Engineer: A tryptophan stands out at this site on a bacterial Toll/interleukin-1 receptor domain-containing protein.

The target is: MTQAIDVFVSYSSKDEELKDELLNHLALLKRKKIISAWHSREILPGADWLGVVDEHIESAQIILLLISADFLASDYCYEVEMKRAMKLHDLKKAIVIPVILKPTDWQDSPFGKLEPLPRFAEPVILWRHRDEAFSSIANSLGELVDNLIKNYQS

The starting minibinder is: SLERIAREAEEYYEELRREYERLIERAERGEVPESEVREFLDEVLKSAMDFAKRNPELSKLAAEIAKQFLRAYRAFKERMREEAAQ

Backbone model:
């Protein structure tokens, strides 16, 4: 019996290309139906739909925060999605993972206490090859997902 | 009229809700994978979003419909998680 792990990806619209590259590296997990991913969209139909975003976040077992200066500067990403994710983390309802896309002072944020990806928190854009950074992230996520699925089956 | 459009939308999504509830029950019995419930949900959410964009004055109605499907999905996933842990 295969259980799909719901993943929510929070990112700044200015990081759309890097977000797409990450999701491409997650493609095998998605094709195997091991994860289902939803990501934030800044082009929602309107403010009435903020509650729909909240419900998506509430359904997520894993929340990826794609960290950059643009993410931290976005009132929506910071004040709504990140703070909501941290509340779920504190309640032990979701696993929150900061993904460090670009150099920032992220450690001063509420999520600074969390274990980030890629390993050693090396910003993705500083890797010689971004594909290696995203592959490392995908491998770490796959291991986490495997552990969660094994817990459901045991 | 706006009221007629709203009523027709409510009837359409109520029919989808009944179909969704039956699908959830089948998934809980192991007759279909959980991913089919998520796929149905994603299609409903897309439909509701498109409706809201075509009918901005009914955006609140569409959002409430979307939230109902999402809440049912979350409850379904929590039940499946609890059942697997036993």
């Amino acid at each position: 019996m295969t259980q799909a792990i719901d993943v929510f990806v929070s990112y700044s619209s200015k990081d759309e290309e890097l977000k797409d590259e990450l999701l491409n590296h997650l493609a095998l997990l998605k094709r195997k139906k091991i994860i289902s991913a939803w990501h934030s969209r800044e082009i929602l139909p309107g403010a009435d739909w903020l509650g729909v975003v909240d419900e998506h976040i509430e359904s997520a077992q894993i929340i990826l925060l794609l960290i950059s200066a643009d993410f931290l500067a976005s009132d929506y990403c910071y004040e709504v999605e990140m703070k909501r994710a941290m509340k779920l983390h504190d309640l032990k309802k979701a696993i929150v993972i900061p993904v460090i896309l670009k150099p920032t002072d992220w450690q001063d944020s509420p999520f600074g206490k969390l274990e980030p990806l890629p390993r050693f928190a090396e910003p993705v854009i500083l890797w010689r090859h971004r594909d290696e950074a995203f592959s490392s992230i995908a491998n770490s996520l796959g291991e986490l997902v495997d552990n969660l699925i094994k817990n459901y089956q045991s | 009229s706006l009221e007629r459009i709203a009523r027709e939308a409510e009837e359409y999504y109520e029919e989808l809700r009944r179909e969704y509830e039956r699908l959830i029950e089948r998934a809980e019995r192991g007759e279909v994978p959980e991913s089919e419930v998520r796929e149905f949900l994603d299609e409903v959410l897309k439909s509701a979003m498109d409706f809201a964009k075509r009918n901005p004055e009914l955006s609140k109605l569409a959002a409430e419909i979307a939230k109902q499907f999402l809440r049912a999905y979350r409850a379904f996933k929590e039940r499946m998680r609890e059942e697997a842990a036993q």

Analyst: The binder's second and third helices meet that tryptophan, target Trp49, while its basic side chains pair with target Asp6, Glu55 and Glu58. All structures and outcomes here are predictions, with no binding measured.

Engineer: Is it correct that p.Ala48Val + p.Tyr73Ala + p.Lys77Leu outperforms the start?

Analyst: Incorrect; it is predicted to do far worse, with no reliable pose. Binder Ala48 lies against target Trp49, while binder Tyr73 hydrogen-bonds to target Asp6 and binder Lys77 salt-bridges it. Alanine and leucine cannot supply those polar bonds, a plausible cost.

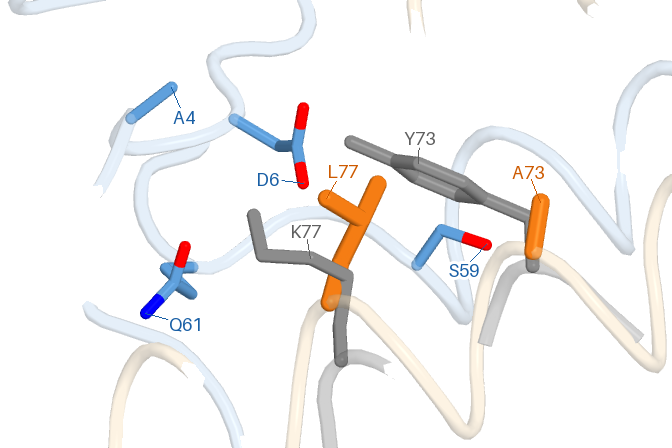
Replacements p.Lys77Leu + p.Tyr73Ala on the earlier pose, with old side chains gray, new ones orange, and target Ala4, Asp6, Ser59 and Gln61 blue. Dashes in these pictures mark polar contacts in a single prediction; the description keeps to bonds found in a majority of the models.

Engineer: Does p.Ser35Asn + p.Ala52Val + p.Lys53Asp improve complementarity?

Analyst: No, predicted binding worsens, and placement becomes uncertain. Originally the serine touches target Lys33, the alanine target Pro45 and Trp49, and the lysine target Pro45. Valine may crowd the site, and all three newcomers suit helices less well.

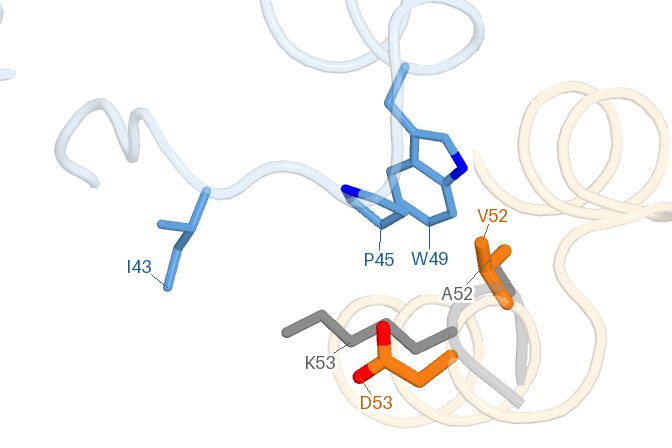
Replacements p.Ala52Val + p.Lys53Asp on the earlier pose, with target Ile43, Pro45 and Trp49.

Engineer: Does p.Arg38Gln + p.Ala52Ile + p.Ala63Leu reduce affinity?

Analyst: Yes, predicted affinity falls sharply, leaving no dependable pose. Glutamine cannot keep binder Arg38's salt bridge to target Asp6, and both alanines beside target Trp49 become bulky. Either could hurt.

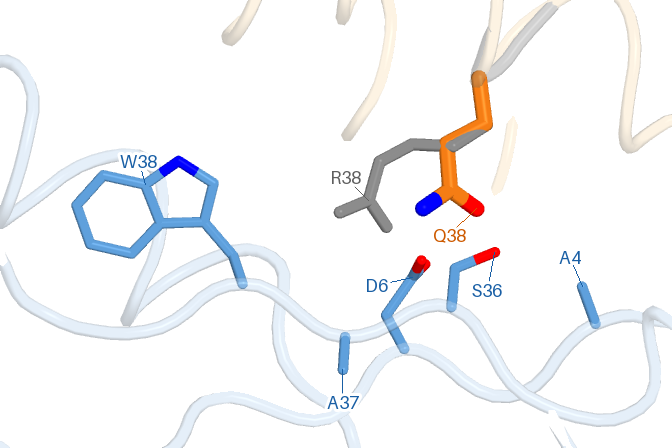
Replacement p.Arg38Gln on the earlier pose, with target Asp6, Ser36 and Trp38.

Engineer: Does the p.Met49Phe + p.Arg74Tyr variant outperform the start?

Analyst: No, it underperforms badly in prediction, with its placement unresolved. Binder Met49 rests against target Pro45 and Trp49, where a rigid ring may fit poorly. Tyrosine also lacks the charge that pairs binder Arg74 with target Glu55 and Glu58.

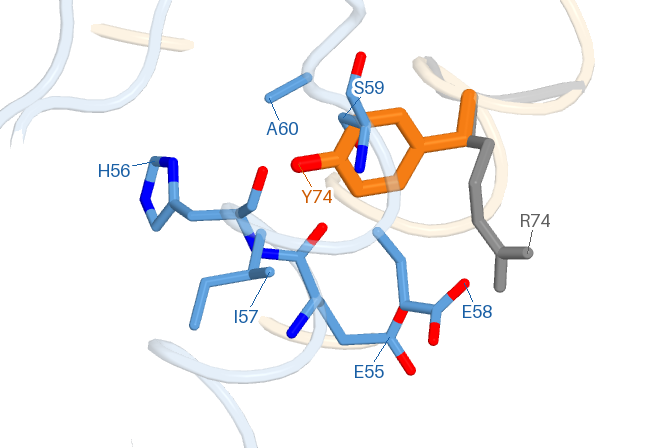
Replacement p.Arg74Tyr on the earlier pose, with target Glu55, Glu58 and Ser59.

Engineer: Does p.Glu39Gln + p.Leu45Ile + p.Lys60Arg improve the fit?

Analyst: No, modelled binding worsens, and no trustworthy pose emerges. The glutamate has no stable partner, the leucine grazes target Trp49 and His56, and the lysine meets target Asp48. These contacts do not explain the loss.

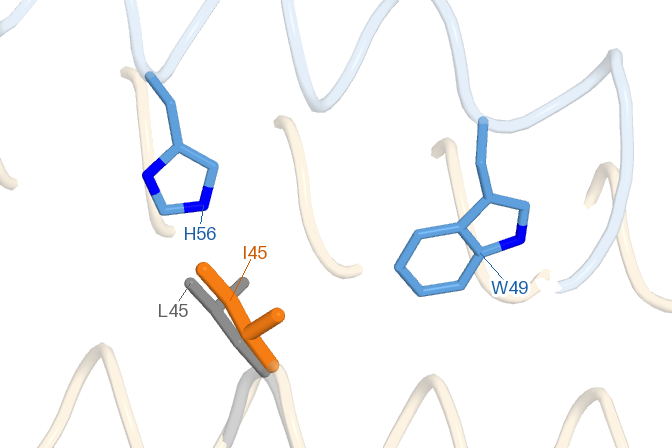
Replacement p.Leu45Ile on the earlier pose, with target Trp49 and His56.

Engineer: Does p.Leu45Val + p.Ala63Ser reduce affinity?

Analyst: No, it raises predicted affinity, and this variant becomes the incumbent. Binder Ser63 keeps alanine's packing against target Asp48 and Trp49 and adds a hydrogen bond to that aspartate's backbone. Binder Val45 only brushes target Val52 and His56. A small hydroxyl plausibly adds grip without crowding, though neither replacement is tested alone.

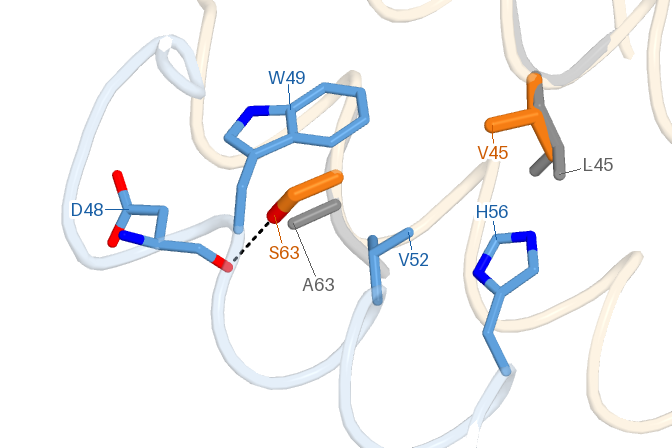
Replacements p.Ala63Ser + p.Leu45Val, with target Asp48, Trp49, Val52 and His56.

Engineer: Is it correct that p.Tyr20Phe + p.Phe40Leu + p.Glu83Arg outperforms the incumbent?

Analyst: Correct; it is predicted to bind better, and all three carry forward. None has a steady target contact before or after. Elsewhere, binder Asp42 gains a hydrogen bond to target Trp38, and binder Met49 reaches target Leu44, perhaps through repacking within the binder.

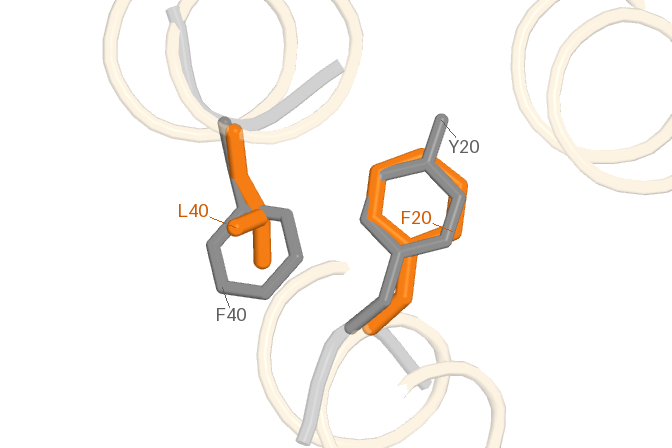
Replacements p.Tyr20Phe + p.Phe40Leu, with no target residue near enough to draw.

Engineer: Does p.Arg38Met + p.Leu70Thr + p.Met80Phe improve complementarity?

Analyst: No, predicted binding worsens greatly, and the pose changes. Binder position 38 trades its salt bridge with target Asp6 for packing against target Glu42 and Pro45. Binder position 70 leaves target Val52, Glu55 and His56, while position 80 stays unengaged. Two anchors seem to be lost together.

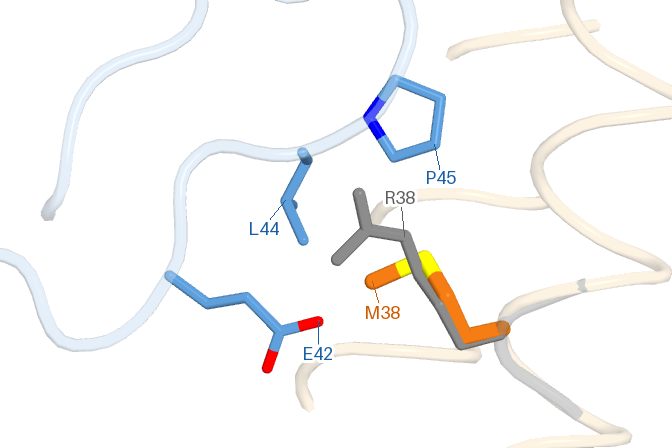
Replacement p.Arg38Met, with the old binder overlaid on the new pose beside target Glu42, Leu44 and Pro45.

Engineer: Does p.Phe20Tyr + p.Glu39Asp + p.Ala84Glu reduce affinity?

Analyst: Yes, computed affinity drops. Binder position 39 still salt-bridges target Lys33, and binder position 84 still meets target Tyr152. However, the hydrogen bond to target Trp38 disappears, as does binder Met49's packing against target Ile43 and Leu44. Reverting binder Phe20 may contribute indirectly.

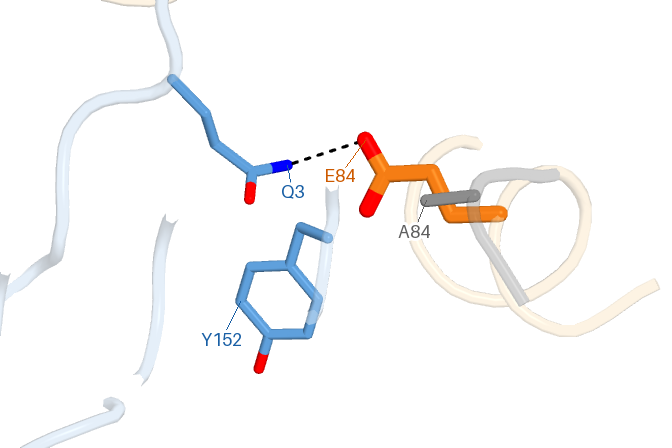
Replacement p.Ala84Glu, with target Gln3 and Tyr152.

Engineer: Does p.Met49Phe + p.Lys60Ala + p.Glu82Arg outperform the incumbent?

Analyst: No, it is predicted to underperform. Methionine spans target Glu42, Ile43, Leu44 and Trp49, whereas phenylalanine retains only Ile43 and Trp49. Binder position 60 also loses its backbone hydrogen bond to target Asp48, and the new arginine finds no steady partner.

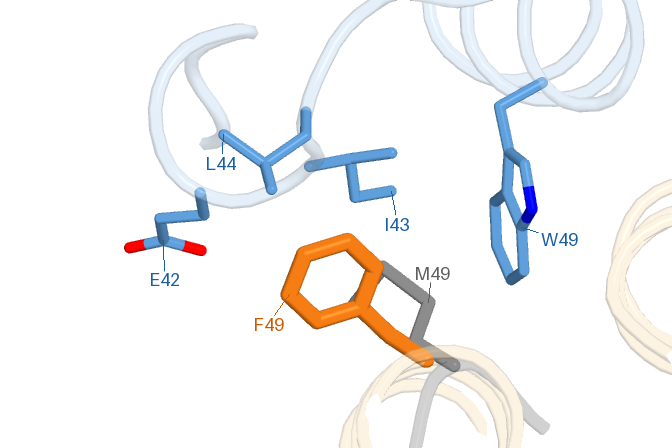
Replacement p.Met49Phe, with target Glu42, Ile43, Leu44 and Trp49.

Engineer: Does p.Met49Phe + p.Arg81Gln improve the fit?

Analyst: No, modelled binding worsens. Phenylalanine reaches target Pro45 but again loses Glu42 and Leu44, while glutamine only skims the arginine's partners, target Gln61 and Tyr152. Flexible methionine seems to follow this surface better, although phenylalanine always arrives with other replacements.

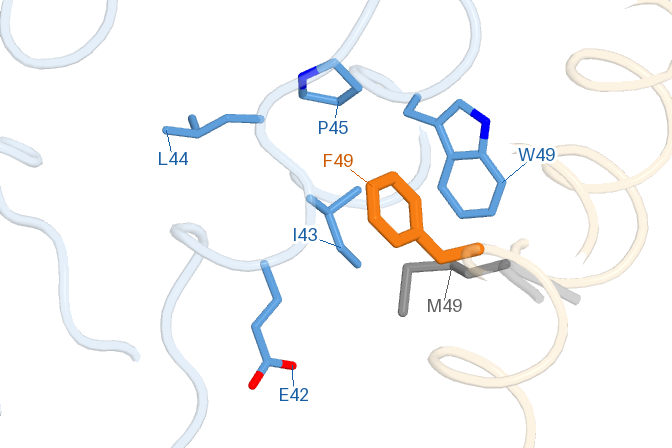
Replacement p.Met49Phe, with target Glu42, Ile43, Leu44, Pro45 and Trp49.

Engineer: Does p.Ala66Pro + p.Tyr73Trp + p.Lys77Asp reduce affinity?

Analyst: Yes, predicted affinity drops steeply, without a credible pose. Proline may distort the binder's third helix near target Trp49 and Val52. Meanwhile, target Asp6 loses its partner hydroxyl and would face a negative charge in place of lysine.

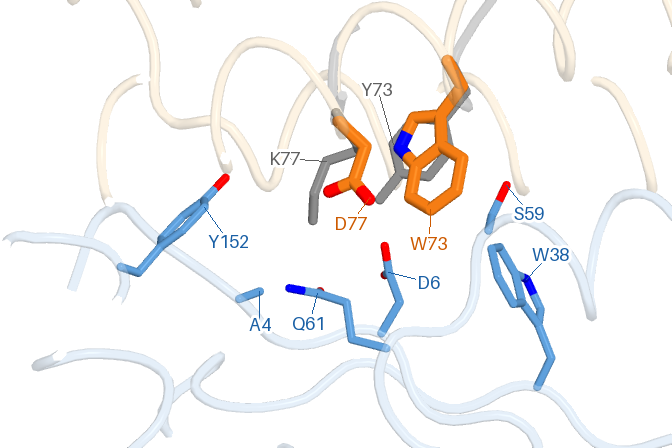
Replacements p.Tyr73Trp + p.Lys77Asp on the earlier pose, with target Ala4, Asp6 and Ser59.

Engineer: Is it correct that p.Arg38Lys + p.Leu70His outperforms the incumbent?

Analyst: Incorrect; the prediction is far worse and the pose uncertain. Binder Arg38 both pairs with target Asp6 and hydrogen-bonds to target Ala37's backbone, which lysine may not manage despite its charge. Polar histidine may also suit target Val52 less well than leucine does.

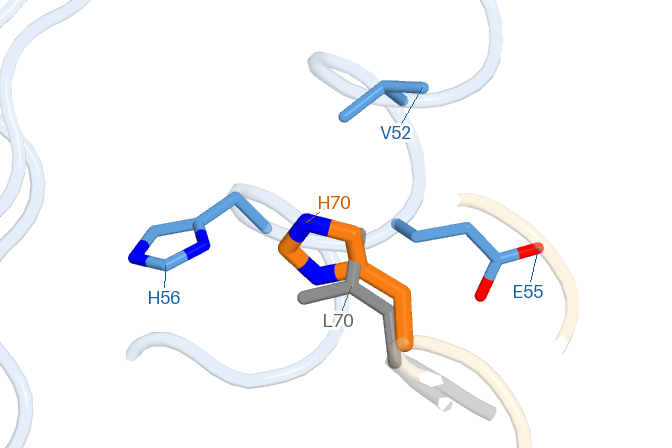
Replacement p.Leu70His, with target Val52, Glu55 and His56.

Engineer: Does p.Pro33Asn + p.Ala48Tyr improve complementarity?

Analyst: No, predicted binding is much worse. Asparagine picks up target Met1, and tyrosine presses against target Trp49, which alanine only grazes. Yet contacts with target Trp38, Glu42 and Leu44 are lost elsewhere. The large ring or a loosened loop may shift the binder's second helix.

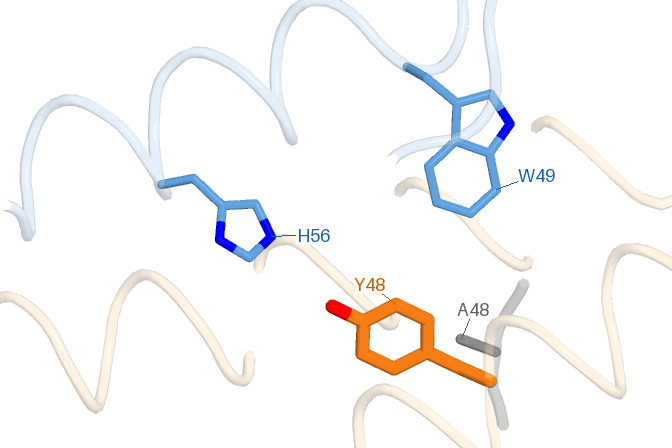
Replacement p.Ala48Tyr, with target Trp49 and His56.

Engineer: Does p.Arg38Val + p.Ser59Tyr + p.Ala62Met reduce affinity?

Analyst: Yes, expected affinity falls heavily, with no settled pose. Valine cannot pair with target Asp6. Binder Ser59 hydrogen-bonds to target Trp49 and binder Ala62 sits against it, so larger side chains probably crowd that ring.

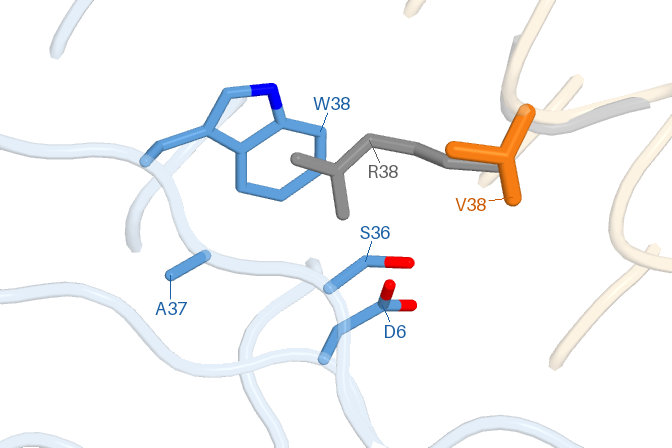
Replacement p.Arg38Val on the earlier pose, with target Asp6, Ser36, Ala37 and Trp38.

Engineer: Does p.Tyr13Phe + p.Leu16Lys + p.Glu82Ala outperform the incumbent?

Analyst: Yes, it is predicted to bind better and becomes the incumbent. None of these positions steadily touches the target in either design. Binder Ala66 gains packing against target Val52, and binder Lys67 against target Glu55, suggesting an indirect adjustment of the third helix.

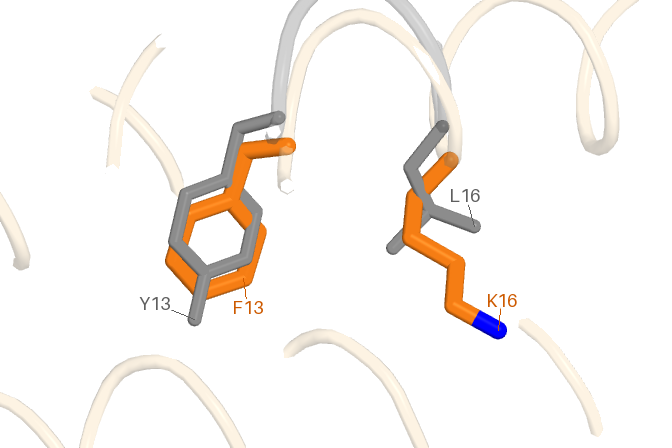
Replacements p.Tyr13Phe + p.Leu16Lys, with no target residue near enough to draw.

Engineer: Does p.Leu70His + p.Lys77Val + p.Ala85Ser improve the fit?

Analyst: No, modelled binding worsens greatly, in a different pose. Histidine lands on target Leu44 and Leu50, away from the leucine's patch around target Val52. Valine loses the lysine's bonds to target Ala4, Asp6 and Gln61, probably a greater cost than serine losing alanine's faint contacts.

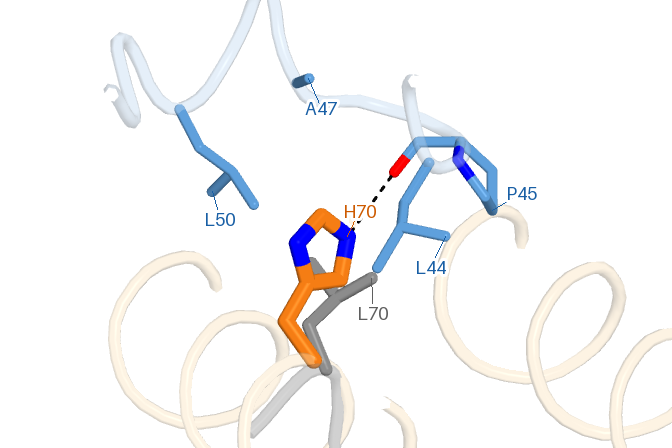
Replacement p.Leu70His, with the old binder overlaid on the new pose beside target Leu44, Pro45 and Leu50.

Engineer: Does p.Lys53Arg + p.Lys60Pro + p.Arg74Glu reduce affinity?

Analyst: Yes, predicted affinity falls sharply, and the binder docks differently. The lysines' contacts with target Leu44 and Asp48 vanish, and binder position 74 leaves its salt bridge with target Glu55 for target Leu44. Charge repulsion and a proline within a helix are both plausible causes.

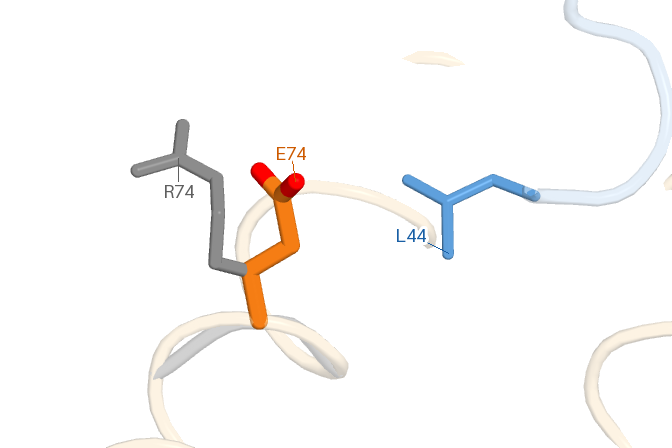
Replacement p.Arg74Glu, with the old binder overlaid on the new pose beside target Leu44.

Engineer: Which design is best overall?

Analyst: The predictions favor this one: SLERIAREAEEYFEEKRREFERLIERAERGEVPESEVRELLDEVVKSAMDFAKRNPELSKLASEIAKQFLRAYRAFKERMRARAAQ

It carries p.Tyr13Phe + p.Leu16Lys + p.Tyr20Phe + p.Phe40Leu + p.Leu45Val + p.Ala63Ser + p.Glu82Ala + p.Glu83Arg. It is predicted to bind far better than the start, with moderate confidence in its interface.

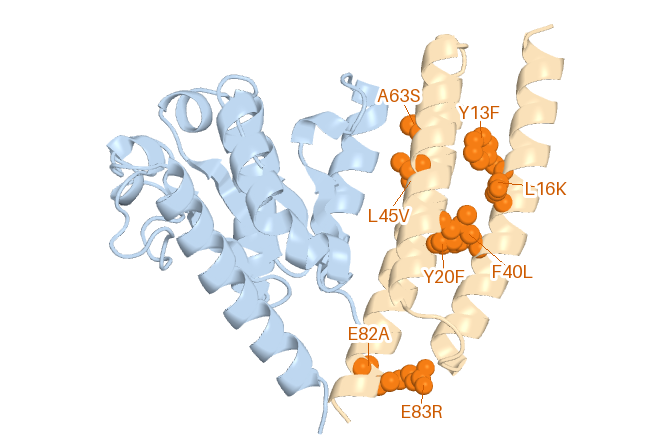
The final complex, with the target pale blue, the binder pale orange and side chains differing from the start as orange spheres.

Engineer: What does this target want from a binder?

Analyst: Since replacements come in groups, individual roles are inferred. Around target Trp49, the predictions favor small binder residues, Ala48, Ala52, Ser59, Ala62 and Ser63, with flexible binder Met49 reaching the neighboring loop. They favor binder Arg38, Tyr73 and Lys77 offering charge and hydrogen bonds to target Asp6, hydrophobic binder Leu70 against target Val52, and positive binder Arg74 beside target Glu55.

They disfavor bulk around the tryptophan, prolines in the third helix, and removing or reversing those charges. With these anchors intact, replacements away from the interface can still improve predicted binding.